The binder covers a patch of β-strands, together with a neighbouring loop and helix, on an archaeal N-acetyltransferase domain-containing protein. It is a minibinder of 84 residues. Nothing here has been measured: every structure and outcome is computed by a model that predicts structure.

Target sequence: MVKDETSKGIGQKALKKLEEEAKKIGITILLADISSENISSIEFHKKNGFKECGRFHHIGKKKGKYFDVVWMEKEIM

Starting binder: MIDTLILNNKKYFLEGLEEAENGYVIIEAITPEGKERRFLLPASKNVLKHLLEQLKAVEYEDPNDPREIAKQKVIKKLEEILSQ

Modelled complex:
């Protein structure tokens, strides 16, 4: 999946709310999947405590172009 | 072949997958040390299709291996979600 919905437009407030709700149901790690081409989203997640933890290589193809899906994680508990 | 899911650059044995609110899913897994981990991620169809493809590429030698059984359970759940 490569979509721009994880860009800076979501904002830190929404992410904080997600983290709070996730803790309530016992989530230990948040995962985000981001196109390797979506640099702004990757940087946004890094600024909010996420770090890259893996990639799906060449499995993401959108609009005829191959890309990696970058997995980013944040341990919240 | 690697018998672990490449989810976060660490070895995990999948135990389950369930739907959560607001289009998220929860993946349940265990570390090699036996620690439980619960991952929350978006349930976009593209993400779930990628996960399904990765799981189908993994095969444990023994079909009665608990890891193969858990993998098939997660595959079945993913297929149900994607068919909606």
């Amino acid at each position: 999946m490569v979509k721009d919905e994880t860009s800076k437009g979501i904002g830190q407030k929404a992410l904080k709310k997600l983290e709070e709700e996730a803790k309530k149901i016992g989530i230990t790690i948040l995962l985000a999947d981001i196109s390797s081409e979506n640099i702004s989203s990757i940087e946004f997640h890094k600024k909010n405590g996420f770090k890259e933890c893996g990639r799906f290589h060449h499995i993401g193809k959108k609009k005829g172009k191959y890309f990696d899906v970058v997995w980013m994680e944040k341990e919240i508990m | 072949m690697i018998d672990t899911l490449i989810l976060n650059n660490k070895k995990y044995f999948l135990e389950g997958l369930e739907e959560a609110e607001n289009g998220y899913v929860i993946i349940e897994a265990i570390t090699p040390e036996g620690k439980e981990r619960r991952f929350l991620l978006p349930a976009s169809k593209n993400v779930l299709k990628h996960l399904l493809e990765q799981l189908k590429a993994v095969e444990y030698e023994d079909p009665n291996d608990p890891r193969e059984i858990a993998k098939q359970k997660v595959i079945k759940k993913l297929e149900e979600i994607l068919s909606q």

Below, the target's residues are labelled as such, and all others are the binder's. At the start, the binder's fourth strand pairs with the target strand through backbone hydrogen bonds, R38 with target T28 and I29, and L40 with target I29 and L31. Around this pairing, Y24 and I26 lie against target L18 and I27, while L7 and L41 meet target L31 and W71. The binder's first helix reaches target D33, F56, I59 and W71.

Each mutant is built on the incumbent, the best design so far, and compared with it. Its mutations carry forward only if it ranks higher.

## Mutant 1: positions 51 and 53

L51D with E53A comes out far behind in the prediction, with no reliable placement on the target. Both sit in the first helix, where L51 only grazes target F56 and E53 makes no lasting contact, so lost contacts explain little. Aspartate is charged and forms helices poorly, and replacing a leucine with it may unsettle the binder's own fold.

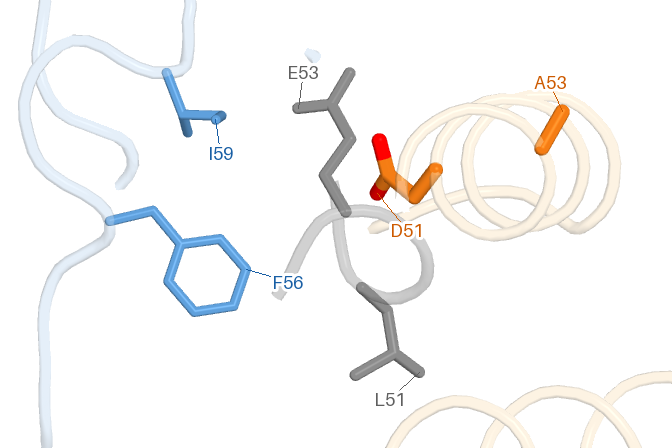
L51D and E53A near target F56 and I59, with the mutant overlaid on the earlier pose; old side chains are gray, new ones orange and target residues blue. Here and below, any dashes link polar atoms that lie close in one sampled model; the discussion ignores those that don't recur across predictions.

## Mutant 2: positions 7 and 40

The pair L7V and L40Y ranks lower, and the model cannot settle on a complex. L7 reaches target L31 and W71 from a loop, while L40 nestles among target L18, I27 and L30. Valine may be too short for the first site, or tyrosine too bulky and polar for the second.

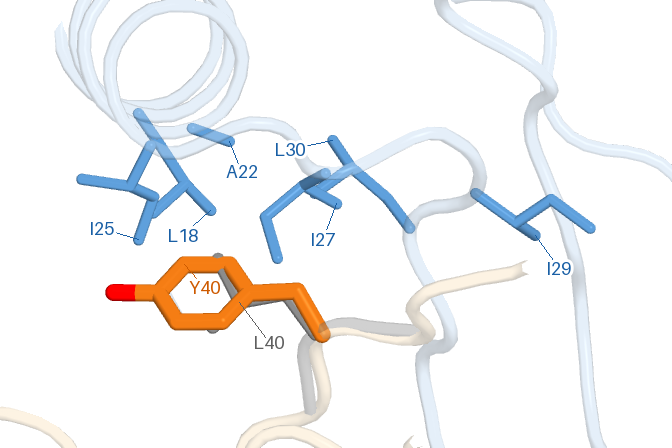
L40Y among target L18, I27, I29 and L30.

## Mutant 3: positions 7, 10 and 44

Combining L7V, K10Q and S44M also leaves the design behind, its docking uncertain. All are loop residues. K10 merely brushes target E73, though glutamine would forfeit any charge attraction there, and S44 has no consistent partner. The recurring L7V is a suspect, but it has not been tested alone.

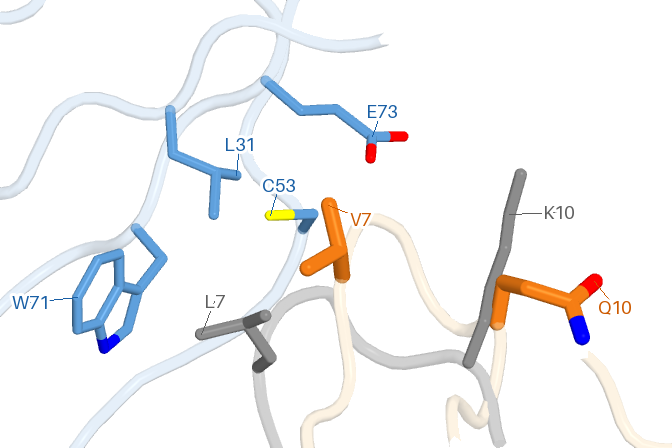
L7V and K10Q, overlaid on the earlier pose, near target L31, C53, W71 and E73.

## Mutant 4: positions 38 and 47

With R38L and V47A, the design ranks lower. L38 preserves the strand pairing and still lies against target G26 and I27, but it cannot donate arginine's side-chain hydrogen bond to the backbone of target I25. A47, in the first helix, still meets target D33 and W71 with a smaller surface. Either loss could matter.

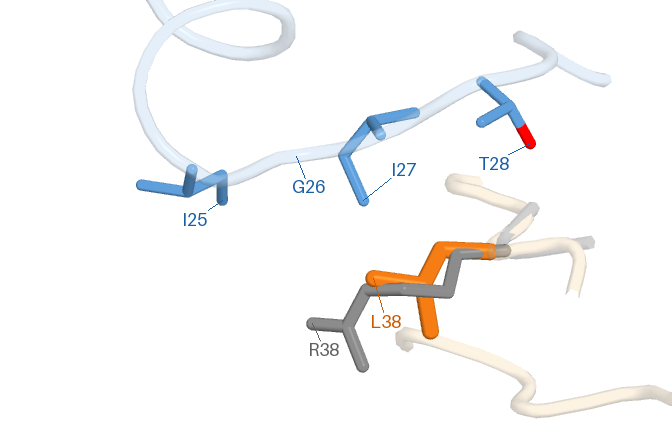
R38L beside target I25, G26, I27 and T28.

## Mutant 5: positions 24 and 41

Y24R and L41M come out ahead in the prediction, giving a new incumbent. On the third strand, R24 keeps tyrosine's contact with target L18, as arginine's long hydrocarbon stem allows. On the fourth, M41 keeps leucine's contacts with target L31 and W71. Nearby, P42 gains target D33 and L40 loses target L18. Flexible methionine may fit its neighbours more closely, but the contacts do not show which mutation helps.

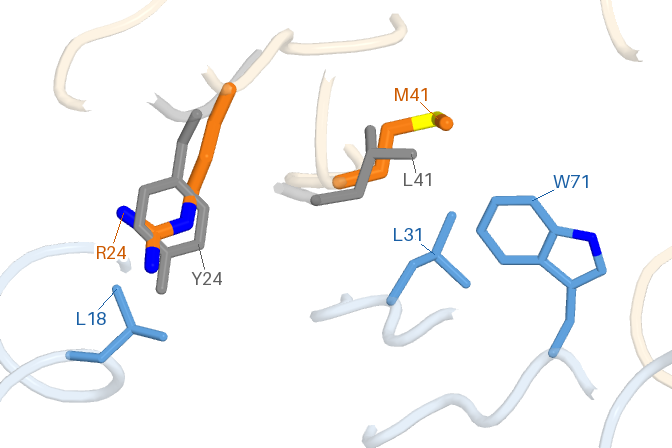
L41M and Y24R with target L18, L31 and W71.

## Mutant 6: positions 4, 15 and 54

Together, T4D, E15S and Q54F rank below the incumbent. Loop residue 4 goes from no lasting contact to skimming target C53, G54, R55 and H57. Position 15, on the second strand, stays out of the interface, and F54 in the first helix loses glutamine's light touch on target F56. N8 also loses a backbone hydrogen bond to target C53, so the loop seems to shift without finding a firm hold.

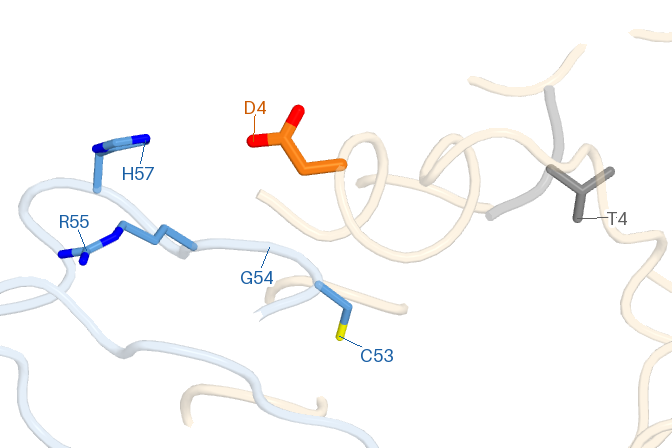
T4D near target C53, G54, R55 and H57, with the old binder overlaid on the new pose.

## Mutant 7: positions 7 and 38

L7M plus R38N leaves the ranking essentially unchanged, so the incumbent stays. M7 gives up target L31 for a glancing contact with target C53, and V47 loses target D33. N38 maintains the strand pairing and hydrogen-bonds to the backbone of target G26. Arginine is thus replaceable here, perhaps because an amide can also serve the exposed backbone of this target loop.

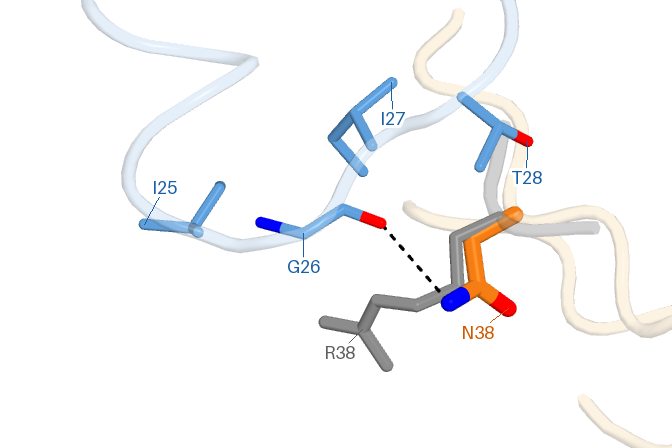
R38N beside target I25, G26, I27 and T28.

## Mutant 8: positions 26 and 37

I26F and R37F fall far behind, and no trustworthy complex emerges. In the incumbent, I26 rests on target I27, and R37, on the fourth strand, forms a salt bridge with target E75. Phenylalanine could crowd the first site and cannot supply the charge at the second.

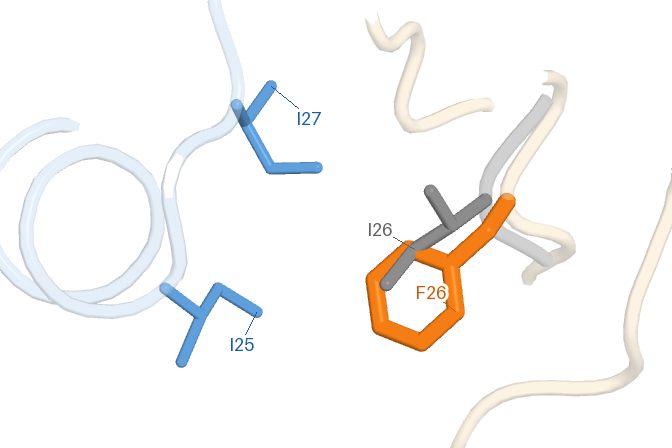
I26F near target I25 and I27.

## Mutant 9: positions 6, 38 and 39

The combination of I6M, R38S and F39W ranks much lower, without a dependable binding mode. Loop residue I6 only grazes target C53, but the other mutations strike the paired strand. Serine offers little to lay against target G26 and I27, and tryptophan may overfill the space F39 occupies against target I29 and L31.

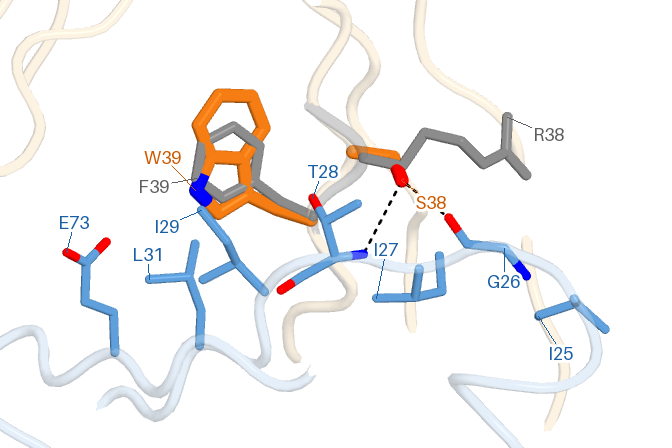
R38S and F39W along target I25 to I29, with target L31 and E73.

## Mutant 10: positions 26, 40 and 47

I26L, L40V and V47L come out far behind in the prediction, and the binder's position becomes uncertain. The original residues touch target I27 (from I26 and L40), target L30 (from L40), and target D33 and W71 (from V47). Every replacement remains hydrophobic, which suggests that length and branching matter somewhere among these sites.

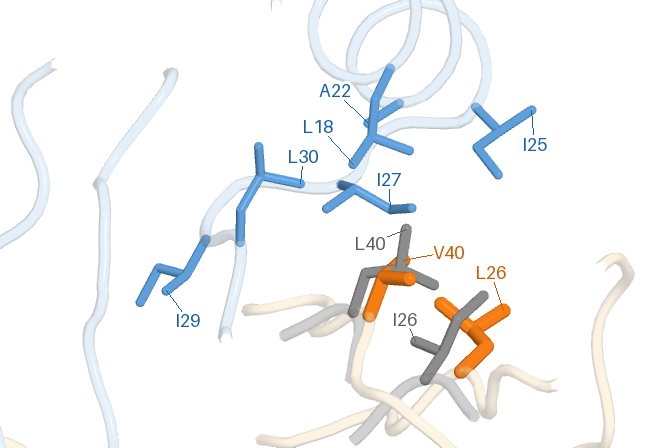
L40V and I26L near target L18, I27, I29 and L30.

## Mutant 11: positions 4, 54 and 70

T4D, Q54F and A70G rank higher and are carried forward. F54 now lies against target F56, an aromatic pairing where glutamine made only faint contact. Neither D4 nor G70, in the second helix, holds a contact. P42 gains target L31 and W71, while N8 leaves target C53 and V47 leaves target D33.

Mutant 6 also contains T4D and Q54F, yet ranks lower. The two differ only at positions 15 and 70, both away from the interface, so direct contacts do not explain the reversal, and phenylalanine alone cannot take the credit.

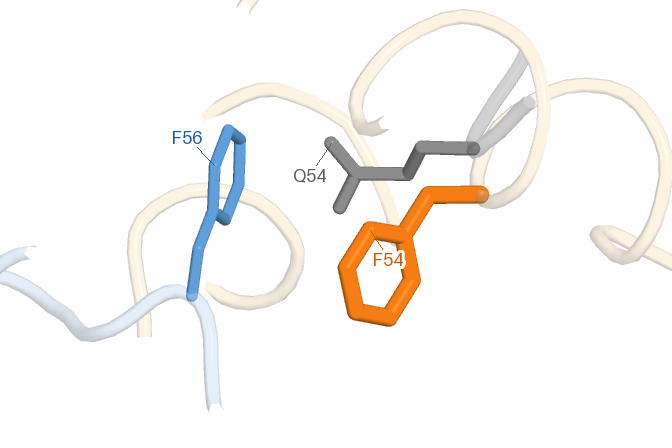
Q54F beside target F56.

## Mutant 12: positions 1 and 38

With M1D and R38F, the ranking drops sharply and the model finds no convincing pose. In the incumbent, M1 on the first strand makes a backbone hydrogen bond with target C53 and lies over target G54. Aspartate puts a charge there. F38, like L38 earlier, cannot make arginine's side-chain bond to the backbone of target I25. Either change may be responsible.

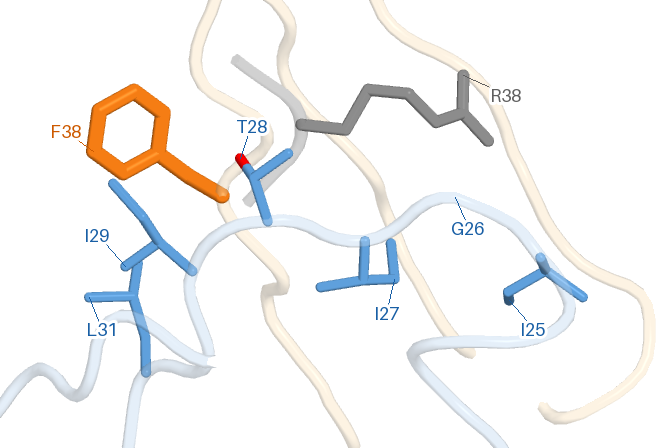
R38F, overlaid on the earlier pose, near target I25 to I29 and L31.

## Mutant 13: positions 47 and 54

V47S and F54M come out ahead, and this mutant becomes the incumbent. S47 trades valine's contact with target W71 for a hydrogen bond to target D33, a natural partner for a hydroxyl. M54 reaches target W71 as well as target F56, possibly covering for the valine.

The interface also rearranges. D3 gains a backbone hydrogen bond with target R55 and a hydrogen bond to target H57, while P42 moves from target L31, D33 and W71 to target M1. The gain belongs to the pair of mutations.

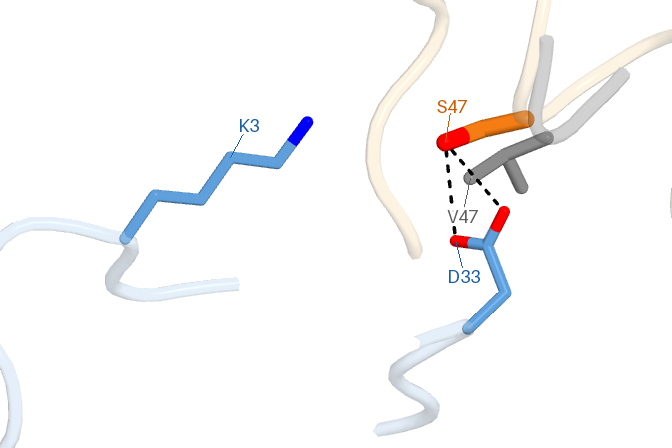
V47S with target K3 and D33, with the old binder overlaid on the new pose.

## Mutant 14: positions 41 and 46

The mutant carrying M41N and N46H ranks far lower. Short, polar N41 hardly reaches target L31 and W71, which methionine covers, and H46 in the first helix loses a faint contact with target D33. P42 shifts from target M1 to target L31 and A32, D3 loses its bond to target H57, and I6 leaves target E73. Weakened hydrophobic packing at position 41 is the likeliest cause.

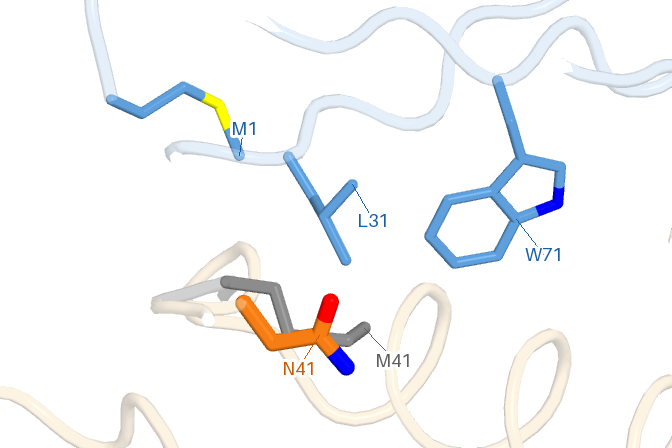
M41N with target M1, L31 and W71.

## Mutant 15: positions 3 and 53

D3E with E53L ranks about level with the incumbent and is not kept. E3 loses aspartate's hydrogen bonds to target R55 and H57 and only skims target C53. L53 keeps the contact with target F56 and adds target I59. Better hydrophobic packing may offset the lost bonds.

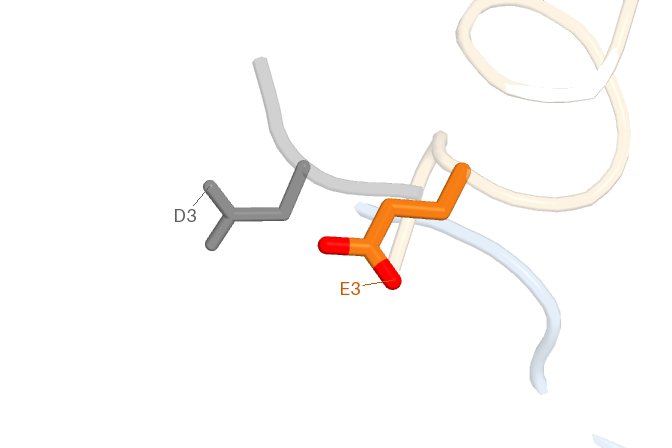
D3E, with the old binder overlaid on the new pose and no target residue close enough to draw.

## Mutant 16: positions 4 and 7

D4E and L7V come out behind in the prediction. E4 loses light contacts with target C53 and G54. L7 by now has no regular partner, and V7 just brushes target C53 and E73. The clearer losses are next door: D3 releases target R55 and H57, and I6 releases target C53. These loop mutations probably act by displacing their neighbours.

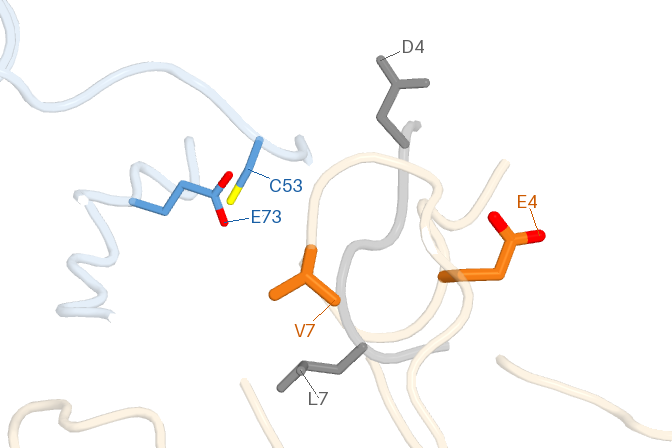
D4E and L7V near target C53 and E73, with the old binder overlaid on the new pose.

## The resulting design

Mutant 13 is the best overall. It ranks far above the start, has a confidently predicted interface, and carries T4D, Y24R, L41M, V47S, Q54M and A70G.

Final binder: MIDDLILNNKKYFLEGLEEAENGRVIIEAITPEGKERRFLMPASKNSLKHLLEMLKAVEYEDPNDPREIGKQKVIKKLEEILSQ

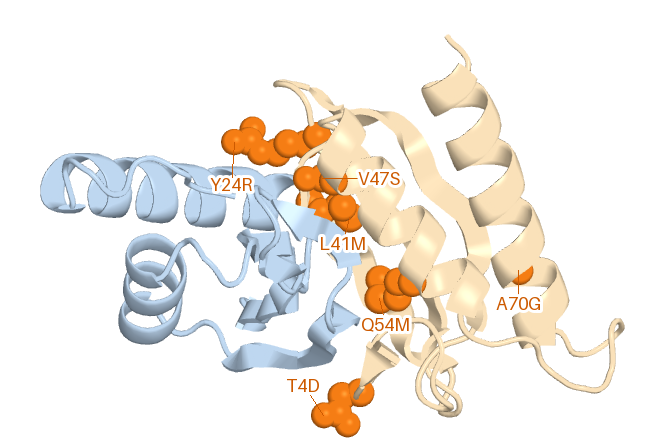
The final complex, with the target pale blue, the binder pale orange and side chains that differ from the start as orange spheres.

## What this target wants

The predictions favor a binder strand paired with target T28 to L31 through positions 38 and 40, and flanked by well-fitted hydrophobic side chains: I26 and L40 on target I27, F39 on target I29, and methionine at 41 on target L31 and W71. At position 38, arginine or asparagine can bond to the backbone of the target loop.

In the first helix, they favor serine at 47 together with methionine at 54. S47 and H50 hydrogen-bond to target D33, H50 also rests on target V69 and W71, and M54 spans target F56 and W71. The first strand adds backbone bonds from M1 to target H57 and from D3 to target R55.

Since every mutant combines mutations, the cautions are provisional. The predictions argue against resizing or reshaping residues 26, 39 and 40, placing a hydrophobic residue at 38 or a short polar one at 41, introducing aspartate at 1 or 51, and using valine at 7.